Side-chain edits in a minibinder against a phage tail protein

The target was a phage tail protein from Eubacteriales, possibly a single domain of it.

Target sequence: MSEKKSELVGRHKRVAYMNTDATGSSPKFERMTNFTTMTNGKNPKEYSRQYVDEIAERADVVGYAPAIEYSFDRYTNNPVHEKIATIHDGEKLGDDAHVEVVVVDFFKKSDKGDKCYATKRTYAVIPDSDGDGTDALVYSGSLKSVSDIEEGYVTETDFTSKTVTYAKGDYAATE

Starting binder sequence: GAEEEAELEAELQRARQELENYADYIFRLMKNNPNISEEEKEALRQQLRRMRRQIFRIRQRLRRVRRRAAAS

A model of the two together, with the target as the first chain:
Amino acid sequence: MSEKKSELVGRHKRVAYMNTDATGSSPKFERMTNFTTMTNGKNPKEYSRQYVDEIAERADVVGYAPAIEYSFDRYTNNPVHEKIATIHDGEKLGDDAHVEVVVVDFFKKSDKGDKCYATKRTYAVIPDSDGDGTDALVYSGSLKSVSDIEEGYVTETDFTSKTVTYAKGDYAATE
Amino acid sequence: GAEEEAELEAELQRARQELENYADYIFRLMKNNPNISEEEKEALRQQLRRMRRQIFRIRQRLRRVRRRAAAS
């Protein structure tokens, strides 16, 4: 019998994407990459293993946590870093510090194989690094859920996708 | 040791919870007062900066404890 639970770590990918649209005109969900930390804010230390930028491996912690701790060194040409850094550096307050995140289960595909299950939430970005100069290139803080979870799907089925197109609805519904 | 590390981790968690609560308070305040003054916004930012500095200091202490444990 195959090991159903062994698939949780290596082969079934849950990946997070953040809406980086700065104009408010249409969402652009970009893969959250190049984080040195992305963990459940309440997990015991022995559960926090770590990962530095895992394209395909760490989204399951993000998708279910009420508060997610993050840390990253600032990269150029990373739109998620830019979105978060703008909130940190501009000291955005209230609604201006909220971001939408879509989490995709690439292992949950529609029968036709053209959709993957996804959820969407809005999080408050809560910077917790003090920007006192020398740490300006290191960003850390937390994401705290401020919305109910919404169920939907994406039309990208490759777990290496850099962006996804999200829609509310049942991923298993016939067209 | 392990006890000191655990105490600092708990202190860090409490400080982060306070920050989250304050961020929540700011959101509700601004939603209920859409014409909040720039002076009031700056006061909110100054409190956030103080809370972040507290978190930074706890992290620095935690790094020192962890370095000592790794060097032993």

All structures and outcomes described here are computational predictions, and none has been checked by experiment.

Variant 1 combined Glu5→His and Arg59→Ala and was a much poorer predicted binder than the starting design. No reliable bound arrangement emerged. Glu5, in the binder's first helix, had made no lasting contact, whereas Arg59, in the second, had formed a salt bridge with target Asp128 and a hydrogen bond with target Ser140. Alanine can do neither, making it the likelier cause, although the edits were not separated.

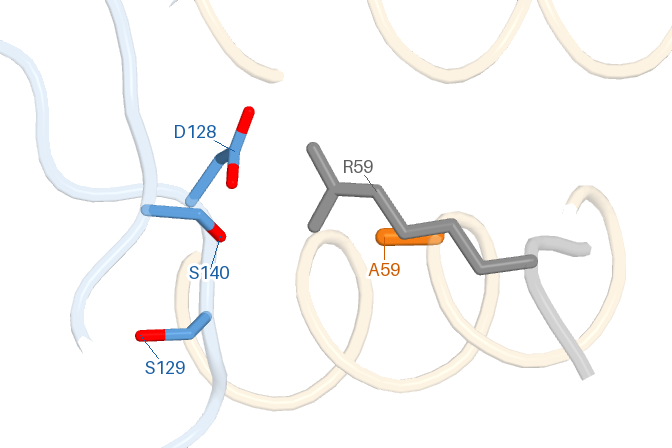
Arg59→Ala laid onto the earlier pose near target Asp128, Ser129 and Ser140, with the old side chain gray, the new one orange and target residues blue. In every panel, a dashed line is a polar contact in that particular model; a bond that most other predictions lack is treated as absent in the text.

Variant 2, with Asn32→Ala and Leu44→Trp, was a better predicted binder and became the running best. Position 32, in the first helix, made no stable contact before or after. In the second helix, Trp44 just reached the target's loop residue Leu93, which Leu44 had not engaged. Elsewhere, binder Arg52 gained a salt bridge with target Asp130, and binder Phe27 stopped resting against target Asp95. The added nonpolar contact and charge pair may have helped, but neither edit could be credited alone.

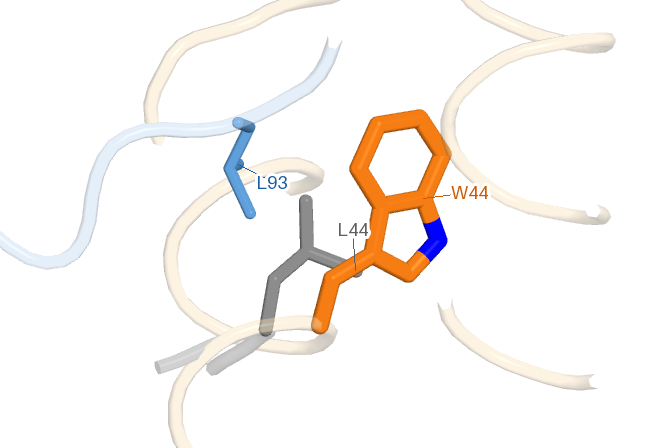
Leu44→Trp beside target Leu93.

Variant 3 introduced Phe27→Leu and Leu48→Ile. It proved a far poorer predicted binder, and no convincing complex was obtained. Phe27, in the first helix, had lain against target Gly94 and His98, while Leu48, in the second, had only grazed target Leu93. A flat ring can lie close to exposed glycine backbone and a histidine ring, and leucine may have covered that surface less well. A contribution from Ile48 could not be excluded.

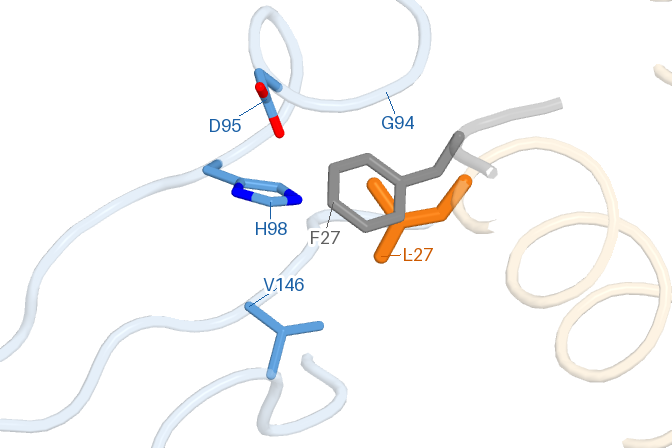
Phe27→Leu with target Gly94, Asp95, His98 and Val146.

In variant 4, the single edit Phe27→Ile gave a poorer predicted binder than the running best. Ile27 left target Gly94 and His98 and settled against target Ala124, while binder Asp24 acquired a salt bridge with target Lys144. These new contacts apparently did not make up for the ring, suggesting that hydrophobicity alone was insufficient at position 27.

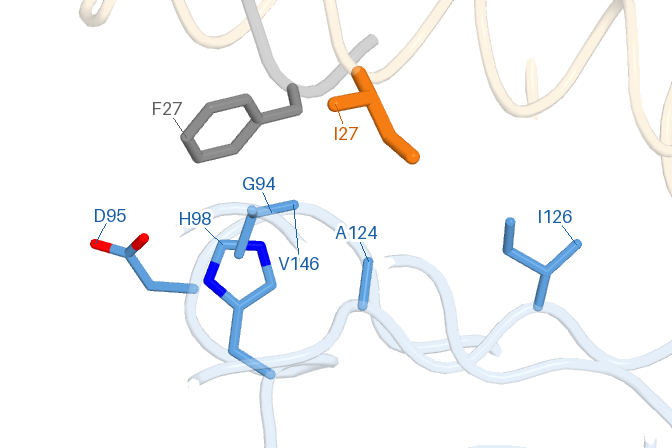
Phe27→Ile among target Gly94, Asp95, His98, Ala124, Ile126 and Val146.

Variant 5 paired Gln17→Trp with Phe27→His, and the result was a poorer predicted binder. Neither residue at position 17, in the first helix, engaged the target consistently. His27 retained the contacts with target Gly94 and His98 and added a hydrogen bond to target Asp95, but binder Arg52 lost its salt bridge with target Asp130. The smaller, more polar ring may have buried less nonpolar surface, although its effect was not separable from that of Trp17.

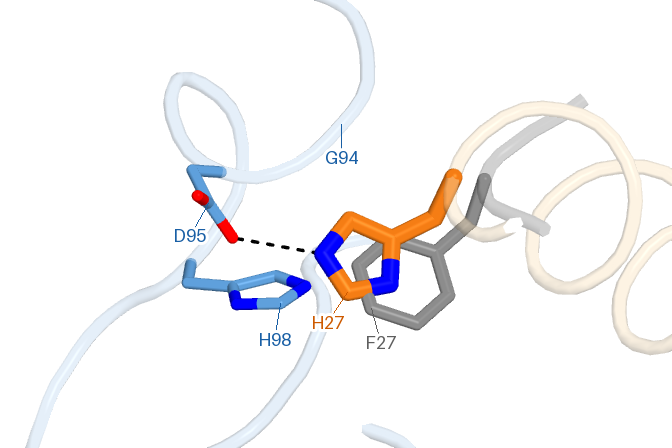
Phe27→His near target Gly94, Asp95 and His98.

Arg45→Lys, the sole edit in variant 6, made for a poorer predicted binder. From the second helix, Arg45 had lain along target Glu91 and Leu93 and donated a hydrogen bond to the Glu91 backbone. Lysine preserved the packing but not the hydrogen bond, and the bridge from binder Arg52 to target Asp130 also disappeared. Since the charge was unchanged, the reach and hydrogen-bonding geometry of arginine's guanidinium group probably mattered.

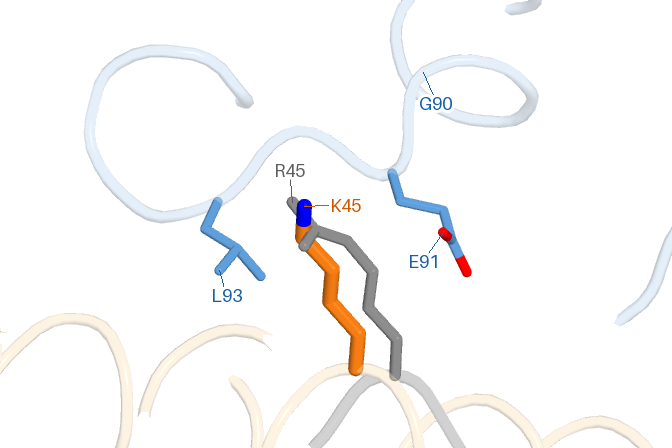
Arg45→Lys alongside target Gly90, Glu91 and Leu93.

Variant 7 carried Arg16→Lys and Arg52→Glu and was a much poorer predicted binder. Its position on the target could not be established. Arg16, in the first helix, had formed salt bridges with target Glu69 and Asp128. Arg52 had bridged to target Glu91 and Asp130 while lying over Pro127, Asp128 and Ser129. A glutamate among these acidic residues would be expected to be repelled, and the shorter lysine may also have struggled to reach both partners of Arg16.

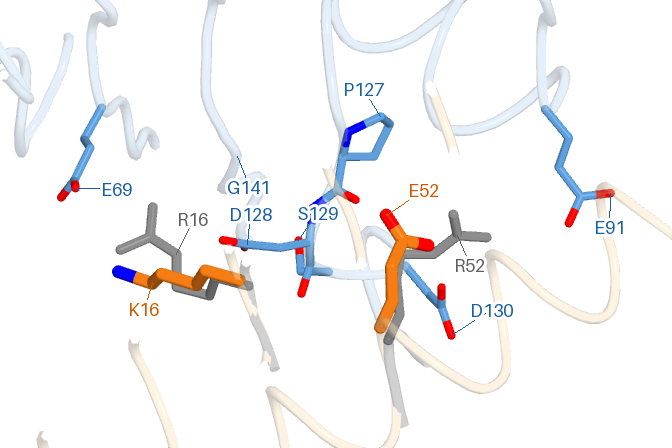
Arg52→Glu and Arg16→Lys laid onto the earlier pose, with target Glu69, Glu91, Pro127, Asp128, Ser129, Asp130 and Gly141.

With Arg49→Lys and Ile55→Gln, both in the second helix, variant 8 was a markedly poorer predicted binder. It too lacked a dependable binding pose. Arg49 had formed a salt bridge with target Glu91, and Ile55 had made only marginal contact with target Asp128. Lysine may have held the bridge less well, or glutamine may have disturbed packing between the binder's helices, but the contacts did not explain so large a loss.

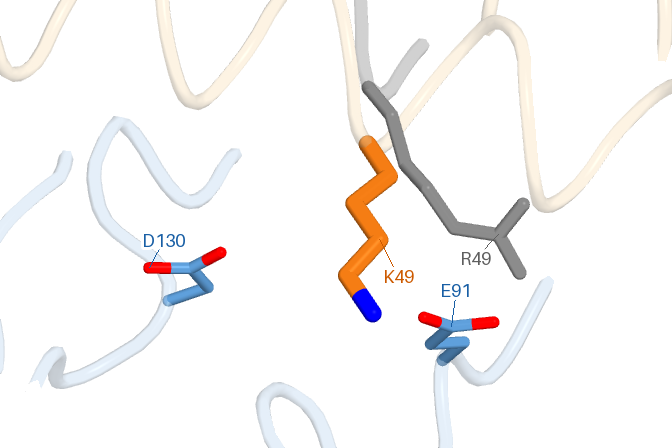
Arg49→Lys near target Glu91 and Asp130.

Variant 9 brought together Arg45→Lys and Arg52→Glu, yielding a far poorer predicted binder. No trustworthy complex was modelled. The edits replaced both the side chain that bonded to the backbone of target Glu91 and the one that bridged to target Glu91 and Asp130. Arg45→Lys alone had been less damaging, so the further loss pointed to the charge reversal at position 52. The running best remained variant 2.

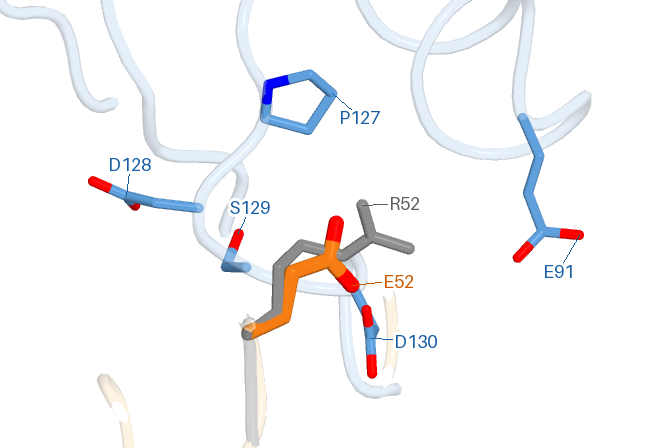
Arg52→Glu laid onto the earlier pose, with target Glu91, Pro127, Asp128, Ser129 and Asp130.

Variant 10 made the single edit Phe27→Trp, produced a better predicted binder and took over as the running best. Trp27 kept the contacts with target Gly94 and His98, extended to target Val146 and hydrogen-bonded to target Asp95. Histidine had also bonded to Asp95 without an overall gain, so the broad aromatic surface of the indole was the more plausible advantage. That reading also fitted the losses seen with leucine and isoleucine.

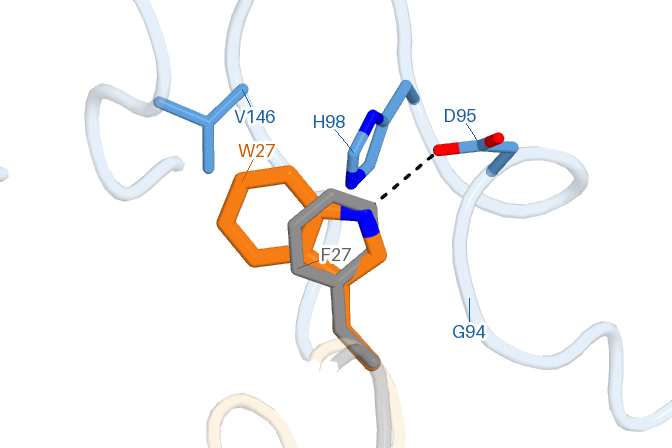
Phe27→Trp with target Gly94, Asp95, His98 and Val146.

Glu20→Ile and Asp24→Met, a turn apart on the first helix, made variant 11 a better predicted binder, and both were carried forward. Glu20 had rested on target Ile126 and hydrogen-bonded to target Ser142, whereas Ile20 packed against both of these strand residues. Asp24 had lacked a stable partner, but Met24 reached target Ile126, Lys144 and Val146. The binder shifted, bringing its Met30 against target Gly94 while its Ile26 left target Leu93 and its Ile55 left target Asp128. Covering the patch around Ile126 with nonpolar side chains in place of carboxylates probably accounted for the gain, though each edit's share was unknown.

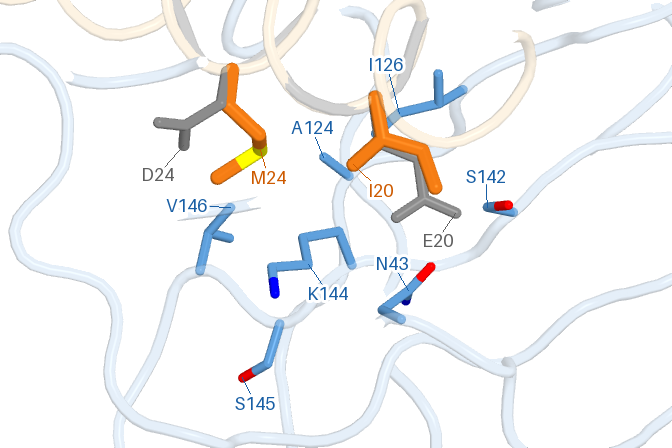
Glu20→Ile and Asp24→Met, with the old binder laid onto the new pose, near target Asn43, Ala124, Ile126, Ser142, Lys144, Ser145 and Val146.

Variant 12, bearing Gln13→His, was a comparable predicted binder to the running best and was not retained. Gln13, in the first helix, had only brushed target Lys42, and histidine made no persistent contact. The pose shifted, but this peripheral interaction appeared to contribute little.

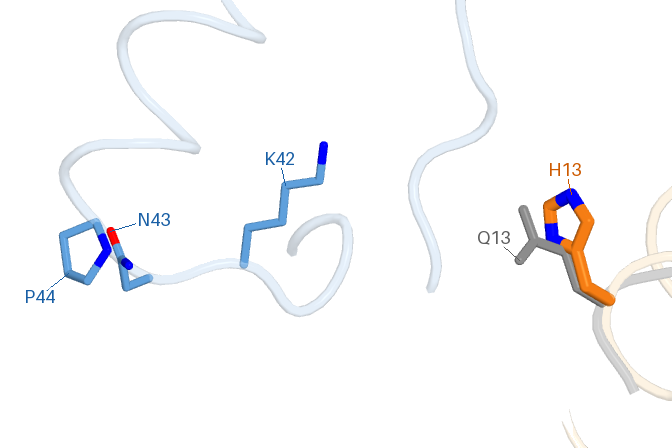
Gln13→His near target Lys42, Asn43 and Pro44.

In variant 13, Ala2→Glu and Gln13→Ala left predicted binding essentially unchanged, and neither was kept. Position 2, at the start of the first helix, had no steady partner in either form, and Ala13 gave up the slight contact with target Lys42. In the second helix, binder Phe56 came to rest on target Asp132 and binder Arg63 formed a salt bridge with it, without evident benefit.

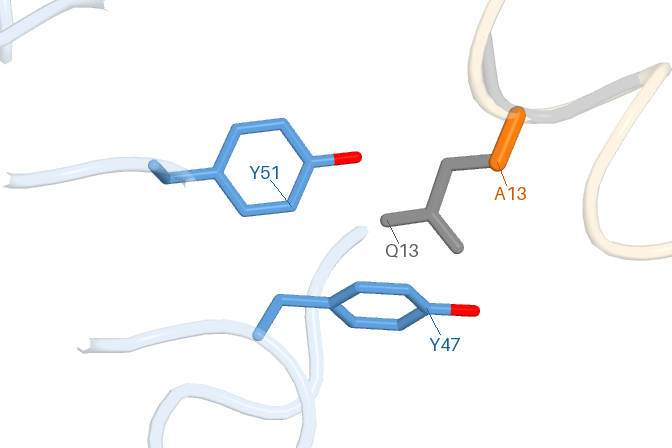
Gln13→Ala, with the old binder laid onto the new pose and target Tyr47 and Tyr51 drawn.

Variant 14 combined Ala23→Arg with Arg52→Tyr and came out a poorer predicted binder. In the first helix, Arg23 kept alanine's contact with target Ile126, reached target Pro127 and hydrogen-bonded to the backbone of target Lys92. Tyr52 lay along target Pro127 through Asp130 but lost the salt bridge to target Glu91, and binder Arg59 lost a hydrogen bond to the backbone of target Asp128. As with glutamate, removing the positive charge at position 52 was a plausible cause, although the bulk of Arg23 may also have been unfavorable.

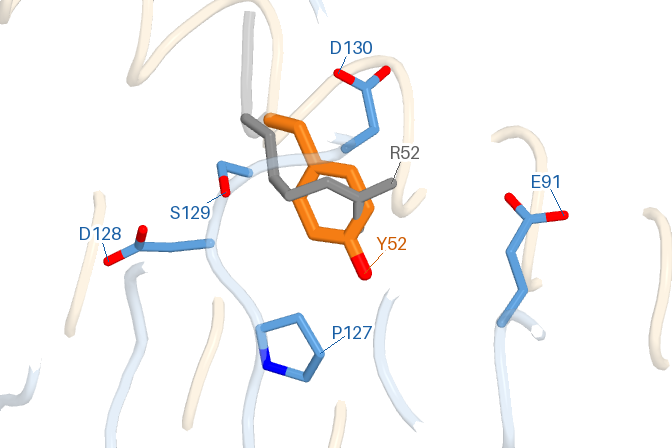
Arg52→Tyr with target Glu91, Pro127, Asp128, Ser129 and Asp130.

Variant 15, with Gln13→Ala and Arg28→Gln, was neither a better nor a poorer predicted binder to any clear degree, and the running best stood. These first-helix edits removed the faint contact of Gln13 with target Lys42 and the packing of Arg28 against target Ala59. Both contacts therefore seemed dispensable.

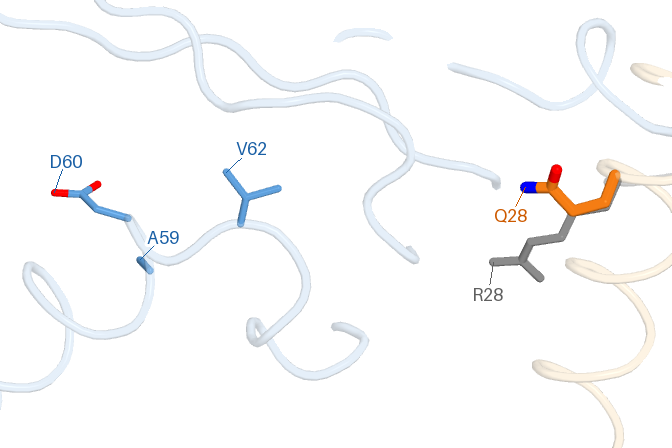
Arg28→Gln near target Ala59, Asp60 and Val62.

The best design overall was variant 11, which carried Glu20→Ile, Asp24→Met, Phe27→Trp, Asn32→Ala and Leu44→Trp. It was a far better predicted binder than the starting design, with a confidently modelled interface. In this complex Trp27 still lay on target Gly94 and His98, but its contacts with Asp95 and Val146 did not persist, and Trp44 was not among the main contact residues.

Final binder sequence: GAEEEAELEAELQRARQELINYAMYIWRLMKANPNISEEEKEAWRQQLRRMRRQIFRIRQRLRRVRRRAAAS

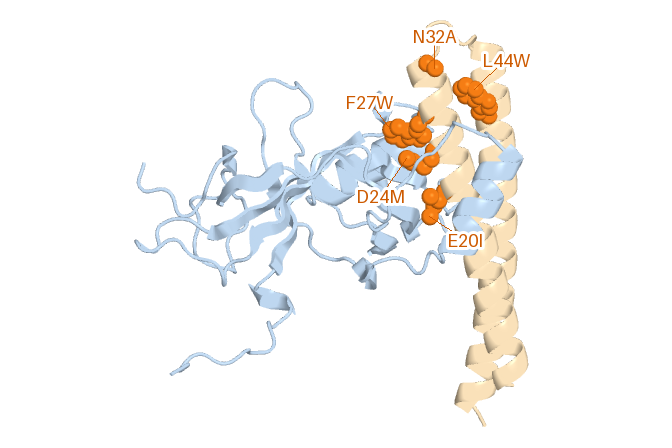
The whole final complex, with the target pale blue, the binder pale orange and side chains differing from the start shown as orange spheres.

Taken together, the predictions favored a binder that covered the target's nonpolar surface and met its acidic residues with arginine. On the first helix, this meant a large aromatic residue at position 27, preferably tryptophan, over target Gly94 and His98, and nonpolar residues at positions 20 and 24 around target Ile126 and Val146, with Ala23 left small. The second helix was best served by Arg45 at the backbone of target Glu91, Arg49 and Arg52 at its carboxylate, and Arg59 at target Asp128 and Ser140. Arg16 reached target Glu69 and Asp128 from the first helix. Among these arginines, only Arg45 was replaced on its own, so the case for the others was less direct. Binder positions 2, 13 and 28 tolerated the edits tried. The predictions argued against aliphatic or small polar residues at position 27, against treating lysine as equivalent to arginine, and especially against a negative charge at position 52.